Nanobody design against a bacterial lipocalin from Owenweeksia hongkongensis

A binding site made mostly of β-strands poses an awkward chemical problem. Polar, charged and nonpolar side chains lie close together on a fairly rigid surface, and any polar group that a binder covers needs a new partner to make up for the water it loses. The target here, a bacterial lipocalin from Owenweeksia hongkongensis, offers such a site, and the binder is a 124-residue nanobody (VHH).

Target sequence: MEHSSILNKILTALGSLMLLMGCSVNQPLETAKDVSLEKYQGVWYDIAHLPQKLQDDCRCVTAEYTLKDGFVEVFNTCYNKESGQVSTITGKATTSTESGDNSQLQVQFFWPFKGDYYIIKIEPNYSYAMVGAPDRESLWILCREPQPAAVKLKEYLNLAEELGFNTSNLVYTDQSCYNAKELK

Starting nanobody: QVQLVESVGGLVQPGDSLRLSCAASGPPELVRVMAWFRQVPGKEREFVSHIIGDRLTFYADSVEGRFTISRDSAKRTVYLQMNTLAPEDTAAYYCAAEGKSGRDLNNPDSYDSWGQGTLVTVSS

The two are predicted to dock like this:
């Protein structure tokens, strides 16, 4: 029952156990406590993120969150590096649990697909946030300003690495469109 | 349903300034993205500027640094401040709203609602 039985169960249910082993191999992802979705509202600038197909060719990236009755409306913008086009996408974020834990959401842009949106860290004044998924394949560092303070960015990068995210793969978003002088 | 009403344009001299406004009616979510386009007769509508929410602004290269798009605090009126006008800025100016999700906001086809247009003439 011990060693060989465990191996056989793993091999027989490889697809299902691979999903379960994936969950059990990764440490649970701790999230921020007492998150206020009301305070989370408004515009956030994407400072850095792990590679995402929807963001491959984006610069000047923002996410705007609006609290609605029963969900958070997600409104993302992207300035395409290659074409110069600006595009938008709308999604909905809902809590993953009945308990109303505002730090653990799922975001849906296209039915029926949902992505995990865990608020890992949030500053007391809601000026910086770290968002990711429990599998550590998705991560965003968000700021209320287009250019982060270097000390704060380093603090967030160190935390991401400590939590098991691959910080060497981070993409740093060019937010120069939103610099005050360049925008005017 | 969204209705858009542009201010009256004008005839100005090169180097002059002119401010256009666009008053919008309708649900706030349908006017989150608003834009200005312009059209010279016989040509396609050309992107000028757009604003997303109350401060995310973008400009065509031909107007950047000269034109400024803005929105009032109630987000019901969008403005286009046009400085250092030149004869090549002569066109019918249109405001537009209701950008379609997942679409290029510099493309006129991405907008569902349009104003009637207003003529700006910069004499040569």
């Amino acid at each position: 029952m011990e060693h060989s039985s465990i191996l056989n169960k793993i091999l027989t249910a490889l697809g299902s156990l691979m999903l379960l082993m994936g969950c059990s191999v990764n440490q649970p992802l701790e999230t921020a406590k007492d998150v206020s979705l009301e305070k989370y509202q408004g515009v956030w600038y994407d400072i850095a993120h792990l590679p995402q197909k929807l963001q491959d060719d984006c610069r000047c990236v923002t996410a705007e969150y609006t609290l609605k009755d029963g969900f958070v409306e997600v409104f993302n913008t992207c300035y395409n590096k290659e074409s110069g086009q600006v595009s938008t996408i709308t999604g909905k974020a809902t809590t993953s649990t009945e308990s109303g834990d505002n730090s653990q959401l799922q975001v849906q842009f296209f039915w029926p697909f949902k992505g995990d949106y865990y608020i890992i860290k949030i500053e007391p004044n809601y000026s910086y946030a770290m968002v990711g998924a429990p599998d550590r394949e998705s991560l965003w560092i968000l700021c209320r300003e287009p250019q982060p303070a270097a000390v704060k960015l380093k603090e967030y990068l160190n935390l991401a690495e400590e939590l098991g995210f691959n910080t060497s793969n981070l993409v740093y978003t060019d937010q120069s469109c939103y610099n005050a002088k360049e925008l005017k | 349903q969204v209705q858009l009403v542009e201010s009256v344009g004008g005839l100005v001299q090169p180097g002059d300034s002119l401010r256009l406004s666009c008053a919008a009616s309708g649900p706030p979510e349908l006017v989150r993205v608003m834009a200005w386009f312009r059209q010279v007769p016989g040509k396609e509508r050309e992107f000028v500027s757009h604003i997303i929410g109350d401060r995310l602004t973008f400009y065509a290269d031909s107007v950047e640094g000269r034109f400024t798009i803005s929105r009032d605090s109630a987000k019901r009126t969008v403005y286009l401040q046009m400085n250092t006008l030149a004869p090549e800025d002569t066109a019918a100016y249109y405001c537009a709203a209701e950008g379609k999700s997942g679409r290029d906001l510099n493309n006129p086809d991405s907008y569902d609602s349009w104003g009637q247009g207003t003529l700006v003439t910069v004499s040569s």

All structures and outcomes here are computed rather than measured, with effects on binding judged from predicted complexes and how their interfaces score. Residues are numbered sequentially along each chain, with no antibody numbering scheme. Each round makes one or more replacements in the reference, meaning the leading design at that point, and is compared with it. The first reference is the starting nanobody, which the prediction cannot place reliably on the target.

Round 1 makes the CDR2 replacement G53S, and the variant outperforms the start in silico. The nanobody now has a defined binding position, in which its Ser53 forms a hydrogen bond with target Glu64. Glycine has no side chain to offer a carboxylate, whereas serine supplies a hydroxyl donor with little added bulk, and may also make the loop less flexible. G53S is carried forward.

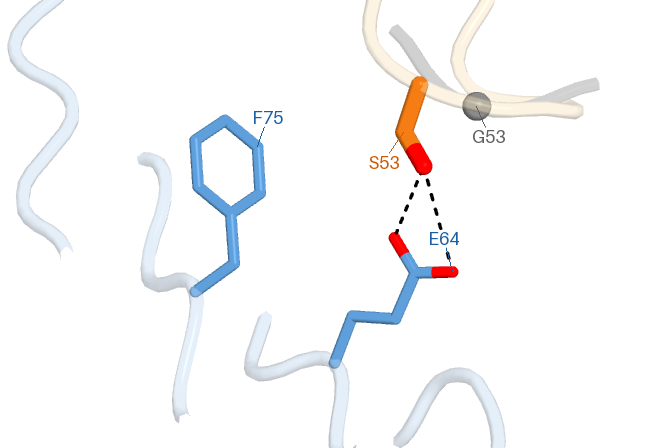
G53S beside target Glu64 and Phe75, with the old side chain in gray, the new one in orange and target residues in blue. Only one of the repeated predictions is pictured each time, with dashes for its possible hydrogen bonds; the text counts only contacts that most of the models share.

Round 2 tries S101I in CDR3, and the predicted effect is negative. Binder Ser101 only grazes target Thr88 in the reference, and with isoleucine there the complex is no longer modelled with confidence. So faint a contact explains little, though trading a hydroxyl for a larger, wholly nonpolar group may be a poor match for this threonine-rich strand. Ser101 stays.

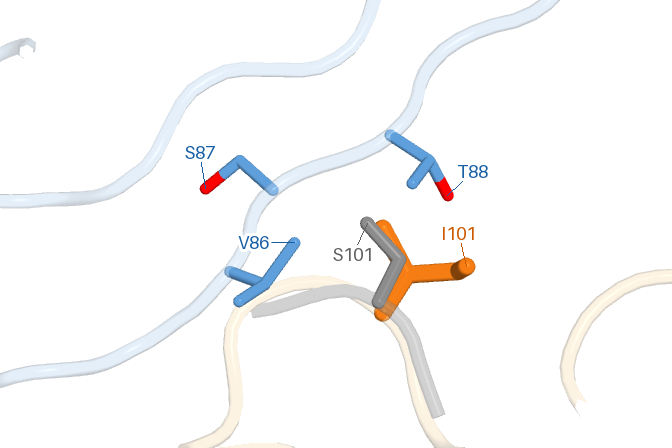
S101I near target Val86, Ser87 and Thr88, with the variant laid onto the earlier design's pose.

In round 3, R32G/S53N alters CDR1 and CDR2 together and is far inferior by the score. In the reference, binder Arg32 forms a salt bridge with target Glu73 and lies against Phe75, while Ser53 bonds to Glu64. The variant has no dependable placement. Glycine removes everything the arginine offers, and asparagine changes the size and geometry of the donor at 53, but this round cannot divide the blame. Neither replacement is kept.

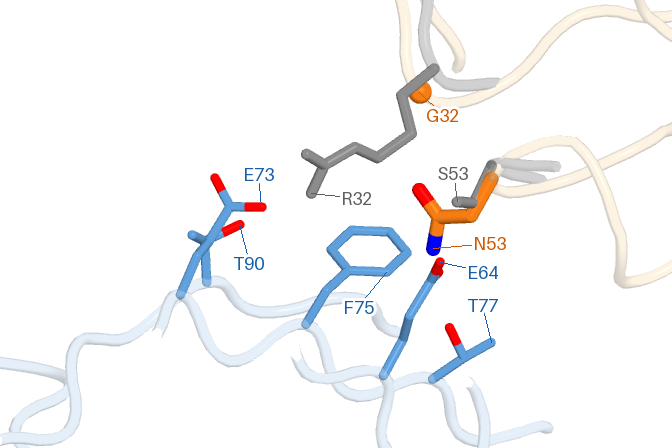
R32G/S53N with target Glu64, Glu73 and Phe75, the variant laid onto the earlier design's pose.

Round 4 pairs the same two loops in R32K/I52L, which underperforms in silico. Binder Arg32 and Ile52 both touch target Phe75 beforehand, with the arginine also bridging to Glu73, and afterwards the binding position is uncertain. Lysine keeps the charge but lacks the flat guanidinium group, and leucine keeps the volume but moves the branch point. Shape may therefore matter around Phe75, at either position or both. The reference is unchanged.

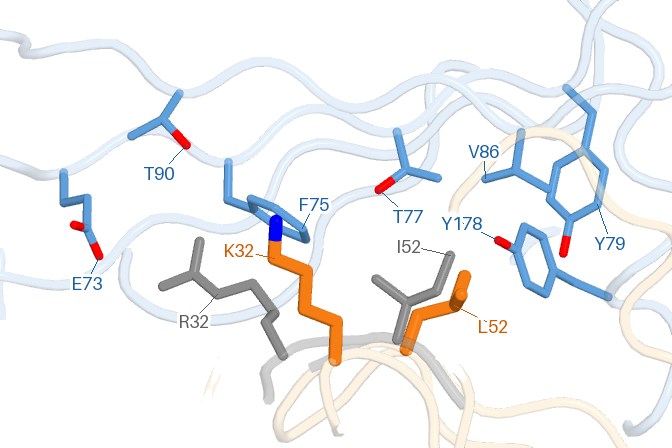
R32K/I52L among target Glu73, Phe75 and Thr77.

Round 5 introduces G102E in CDR3, with a negative predicted effect. Binder Gly102 makes only glancing contact with target Val86 and Ser87, and the glutamate variant cannot be positioned reliably. A plausible reading is that a long, charged side chain finds neither room nor a partner so close to the strand. It is discarded.

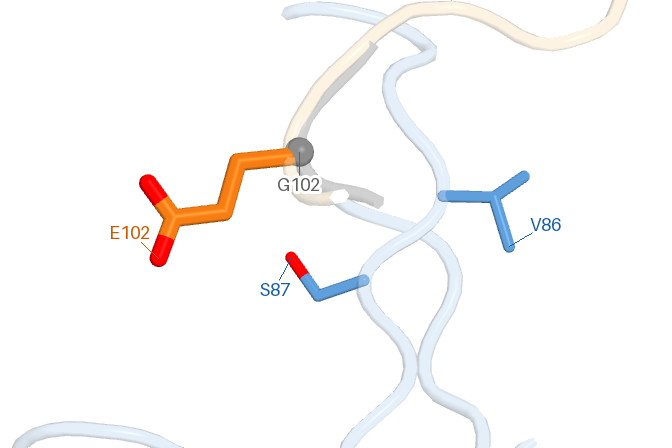
G102E beside target Val86 and Ser87, with the variant laid onto the earlier design's pose.

Round 6 tests G102A at the same position, and it is superior by the score. Where glycine just brushes the target, binder Ala102 makes main-chain hydrogen bonds with target Thr88, including one from backbone to backbone. The backbone of binder Lys100 also gains a bond to Thr88. Because the new bonds come from the main chain, the methyl group probably helps by favoring a loop shape that fits the strand, without the bulk or charge of glutamate. G102A joins the reference.

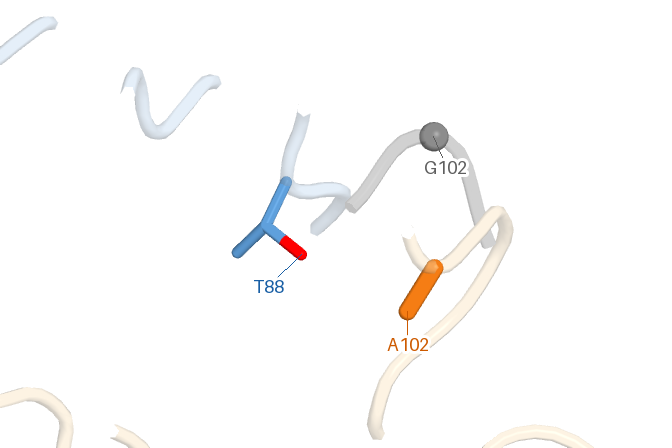
G102A at target Thr88, with the old binder laid onto the new pose.

With D104N in CDR3, round 7 underperforms in silico. Binder residue 104 rests against target Gln85 whether it is aspartate or asparagine, so the contacts do not account for the result. The two are almost the same size, which leaves charge or hydrogen bonding within the loop as possible causes. Asp104 is retained.

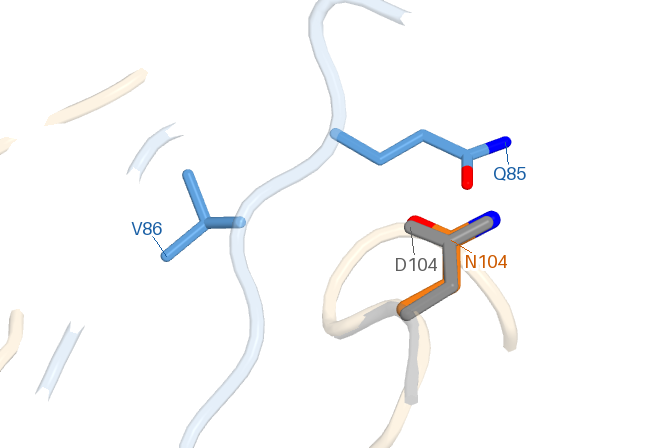
D104N next to target Gln85 and Val86.

Round 8 makes I52V in CDR2, and the predicted effect is positive. Binder Ile52 touches target Phe75 and Thr77, while the shorter valine reaches only Thr77. Further along the loop, however, binder Arg55 now meets target Tyr178 and Leu56 meets Cys177. Removing one carbon while keeping the β-branch seems to let CDR2 settle against the helical part of the site. The replacement is adopted.

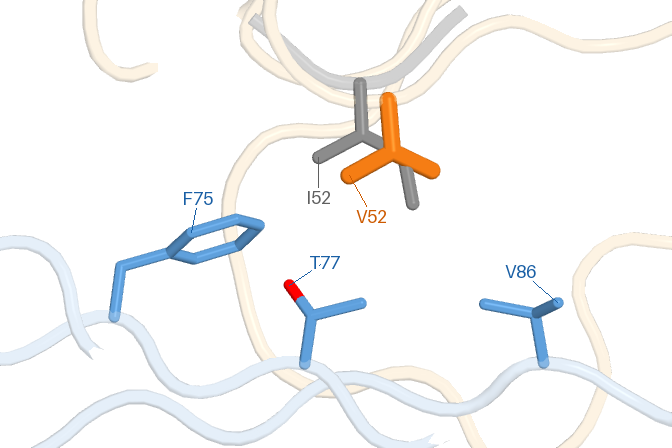
I52V with target Phe75, Thr77 and Val86.

For round 9 the replacement is K100Y in CDR3, and it is level with the reference by the score. Like the lysine, binder Tyr100 bonds through its backbone to target Thr88 and leans on Thr90. It adds a backbone hydrogen bond to Thr90, with no evident benefit. Lys100 remains.

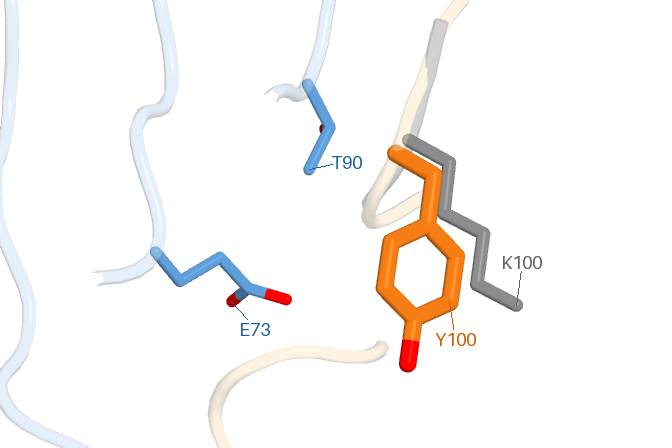
K100Y near target Glu73 and Thr90.

Round 10 reverses the charge there with K100E, and the predicted effect is neutral. Binder Glu100 preserves both the backbone bond to target Thr88 and the contact with Thr90, and binder Leu56 picks up a contact with target Val86. Three very different side chains performing alike suggests that, in this reference, position 100 contributes mainly through its backbone. The reference keeps its lysine.

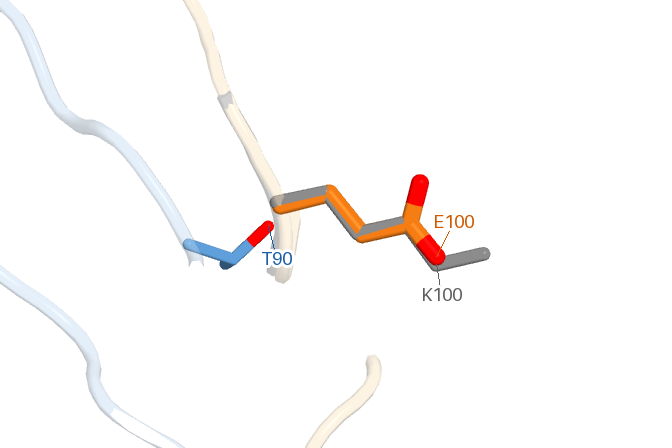
K100E beside target Thr90.

In round 11, H50Y in CDR2 is inferior by the score. Binder His50 sits against target Val86, and so does the tyrosine. The larger ring gains no new partner and may crowd its neighbors, but the contacts themselves give no explanation. His50 stays.

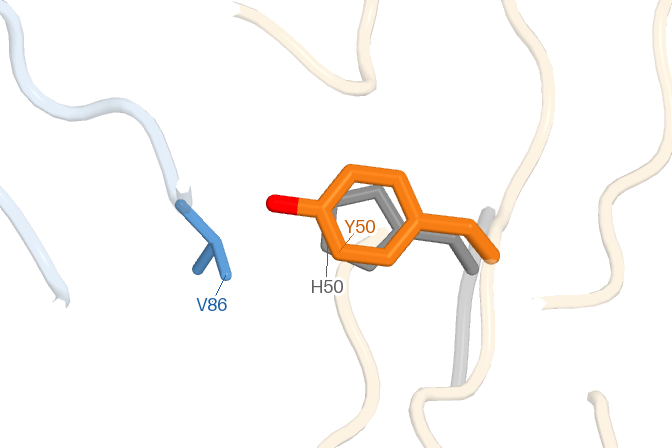
H50Y against target Val86.

Round 12 takes R32G alone, and it underperforms by a wide margin in silico. The salt bridge to target Glu73 and the contact with Phe75 go with the binder's CDR1 arginine, and the prediction no longer settles on a placement. This isolates Arg32 as important, probably because one side chain serves both an acid and an aromatic ring. Its loss could be enough to explain round 3, which leaves the effect of S53N unknown. Arg32 is kept.

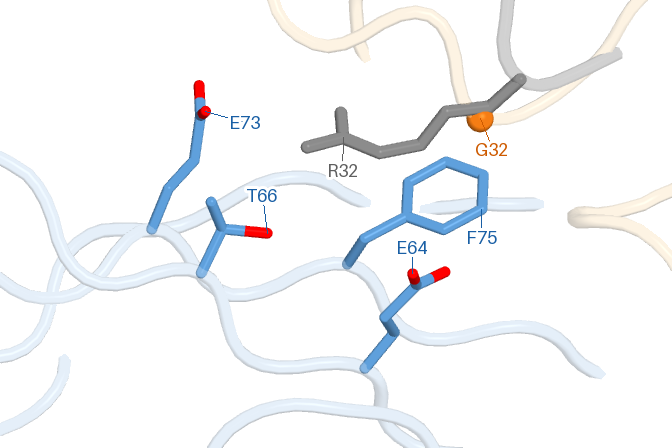
R32G with target Glu64, Thr66, Glu73 and Phe75.

Round 13 combines R55M in CDR2 with R103M in CDR3, for a negative predicted effect. Binder Met55 touches target Tyr178 as the arginine does, and residue 103 stays at the fringe of target Val86 and Ser87. The contacts offer no reason for the decline. Removing two positive charges near a site with exposed glutamates might contribute, but neither replacement is tested alone. Both are dropped.

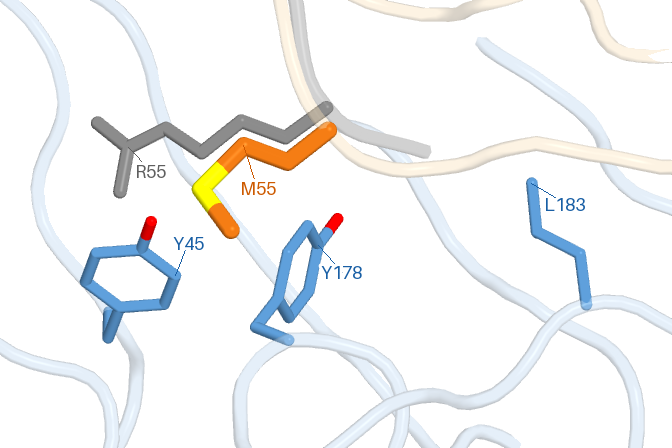
R55M near target Tyr45, Tyr178 and Leu183.

Round 14 brings F58Y/K100F, in CDR2 and CDR3, and the pair is far inferior by the score. In the reference, binder Phe58 lies against target Tyr79 and Val86, and Lys100 engages Thr88 and Thr90. The variant's placement is unreliable. Since position 100 accepts tyrosine in round 9, the added hydroxyl at 58 is a reasonable suspect, but phenylalanine at 100 or the combination could also be responsible. The reference stands.

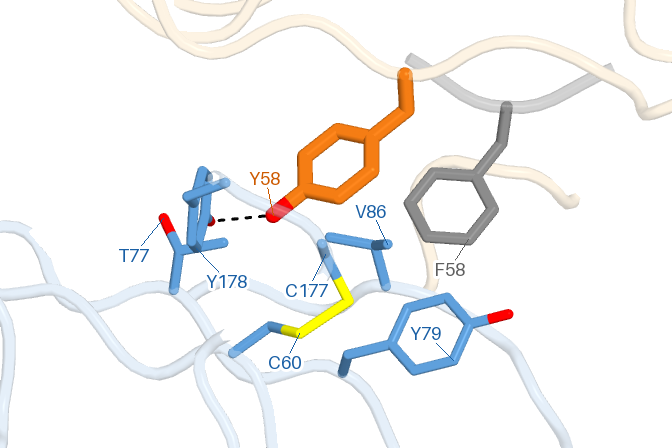
F58Y with target Thr77, Tyr79, Val86 and Tyr178.

Round 15 tries V52K in CDR2, and the predicted effect is strongly negative. Binder Val52 nestles against target Thr77, whereas the lysine variant has no trustworthy binding position. If this spot is tight enough to prefer valine over isoleucine, a long side chain with a charge to bury would fit badly, even with target Glu64 nearby. Val52 is retained.

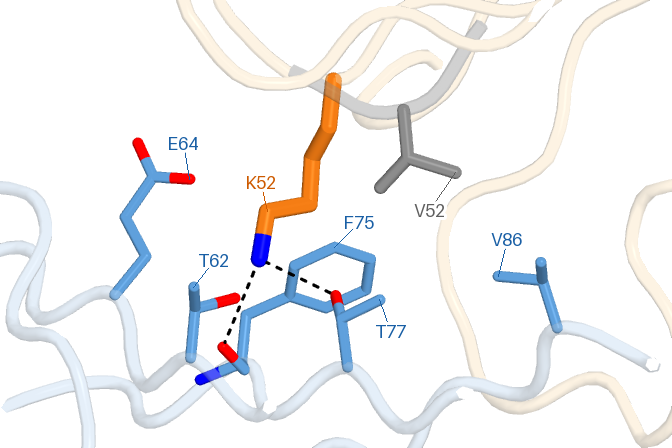
V52K among target Thr62, Glu64, Phe75 and Thr77.

In round 16, D54S/S101T changes CDR2 and CDR3 and outperforms the reference in silico. Binder Asp54 has no consistent contact, but Ser54 fits against target Val43, Thr62 and Tyr178, hydrogen-bonds to Tyr178, and bonds through its backbone to Tyr45. A small neutral residue is presumably easier to bury there than a carboxylate.

At 101, the binder's serine by now bonds to the backbone of target Thr90. Threonine keeps that bond, adds another to Thr90 and touches Ile89. Unlike the isoleucine of round 2, it adds nonpolar surface without giving up the hydroxyl. Elsewhere, binder Leu105 gains contact with target Thr88, and Arg55 loses Tyr178. Both replacements are carried forward, and the credit belongs to the pair.

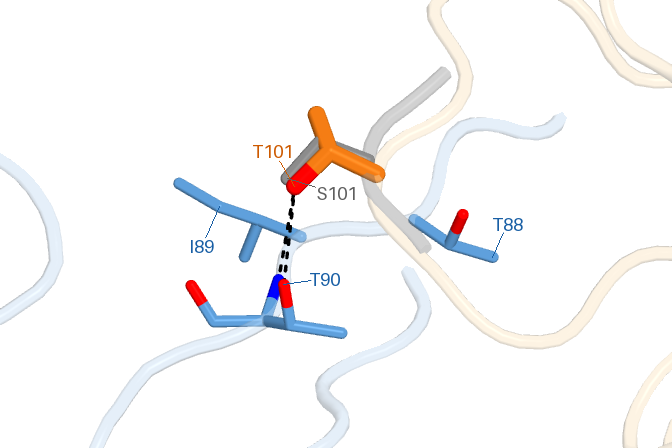
S101T along target Thr88, Ile89 and Thr90.

Round 17 reverses a charge in each of CDR1 and CDR3 with E29R/K100E, which underperforms heavily in silico. In the reference, binder Glu29 forms a salt bridge with target Lys68, and the Lys100 backbone bonds to Thr88. The variant cannot be placed with confidence. K100E alone is neutral in round 10, which points toward E29R setting one positive charge against another. That remains an inference, since the reference has changed in between. Neither is kept.

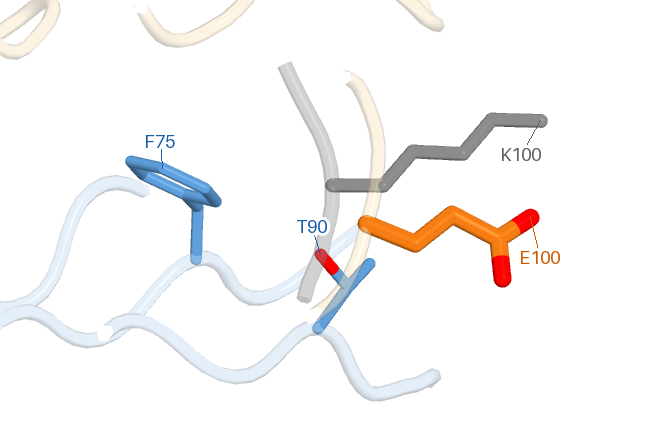
K100E near target Phe75 and Thr90.

Round 18 makes F58K in CDR2, and it is superior by the score. The binder gives up the ring's contacts with target Tyr79 and Val86, and Lys58 instead hydrogen-bonds to the backbone of Gly84. Binder Leu56 now touches both Tyr79 and Val86, while the contacts of Ser54 with target Val43 and Leu105 with target Thr88 are lost. The flexible lysine appears to add a polar bond while leaving the nonpolar patch to the leucine, something the rigid tyrosine of round 14 may be unable to do. F58K is adopted.

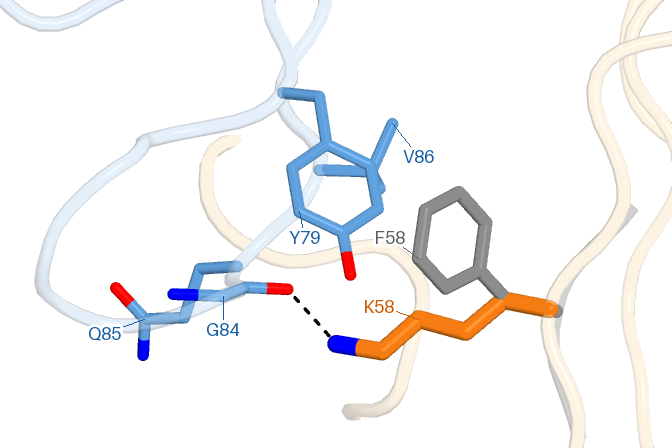
F58K with target Tyr79, Gly84, Gln85 and Val86.

The best design overall carries I52V/G53S/D54S/F58K/S101T/G102A. It is far superior to the start by the score, and its interface is predicted with confidence.

Final nanobody: QVQLVESVGGLVQPGDSLRLSCAASGPPELVRVMAWFRQVPGKEREFVSHIVSSRLTKYADSVEGRFTISRDSAKRTVYLQMNTLAPEDTAAYYCAAEGKTARDLNNPDSYDSWGQGTLVTVSS

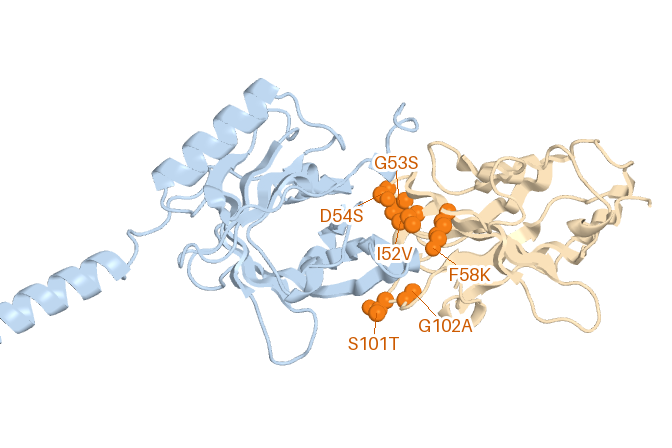
The whole final complex, with the target in pale blue, the binder in pale orange and side chains that differ from the start as orange spheres.

The predictions favor a binder that answers this target's charges from CDR1. Arginine at 32 pairs with target Glu73, bonds to Thr66 and covers Phe75, and glutamate at 29 pairs with target Lys68. In CDR2 they favor compact residues: valine at 52, serine at 53 for target Glu64, and serine at 54 for Tyr45, Thr62 and Tyr178. Binder Leu56 covers target Tyr79, Val86, Cys177 and Tyr178, flanked by histidine at 50 against Val86 and lysine at 58 reaching the Gly84 backbone.

In CDR3 the predictions favor a loop that hydrogen-bonds along the target strand from Gln85 to Thr90. That means threonine at 101, alanine at 102 and aspartate at 104, with the Leu105 backbone pairing with target Val86. Position 100 tolerates tyrosine or glutamate as single replacements, although its lysine also bridges to target Glu73 in the final model. The changes to avoid, by these predictions, are removing Arg32, putting long charged side chains at 52 or 102, enlarging His50, and placing isoleucine at 101 or asparagine at 104. Reversing the charge at 29 and putting tyrosine at 58 also look risky, though each appears only alongside another replacement.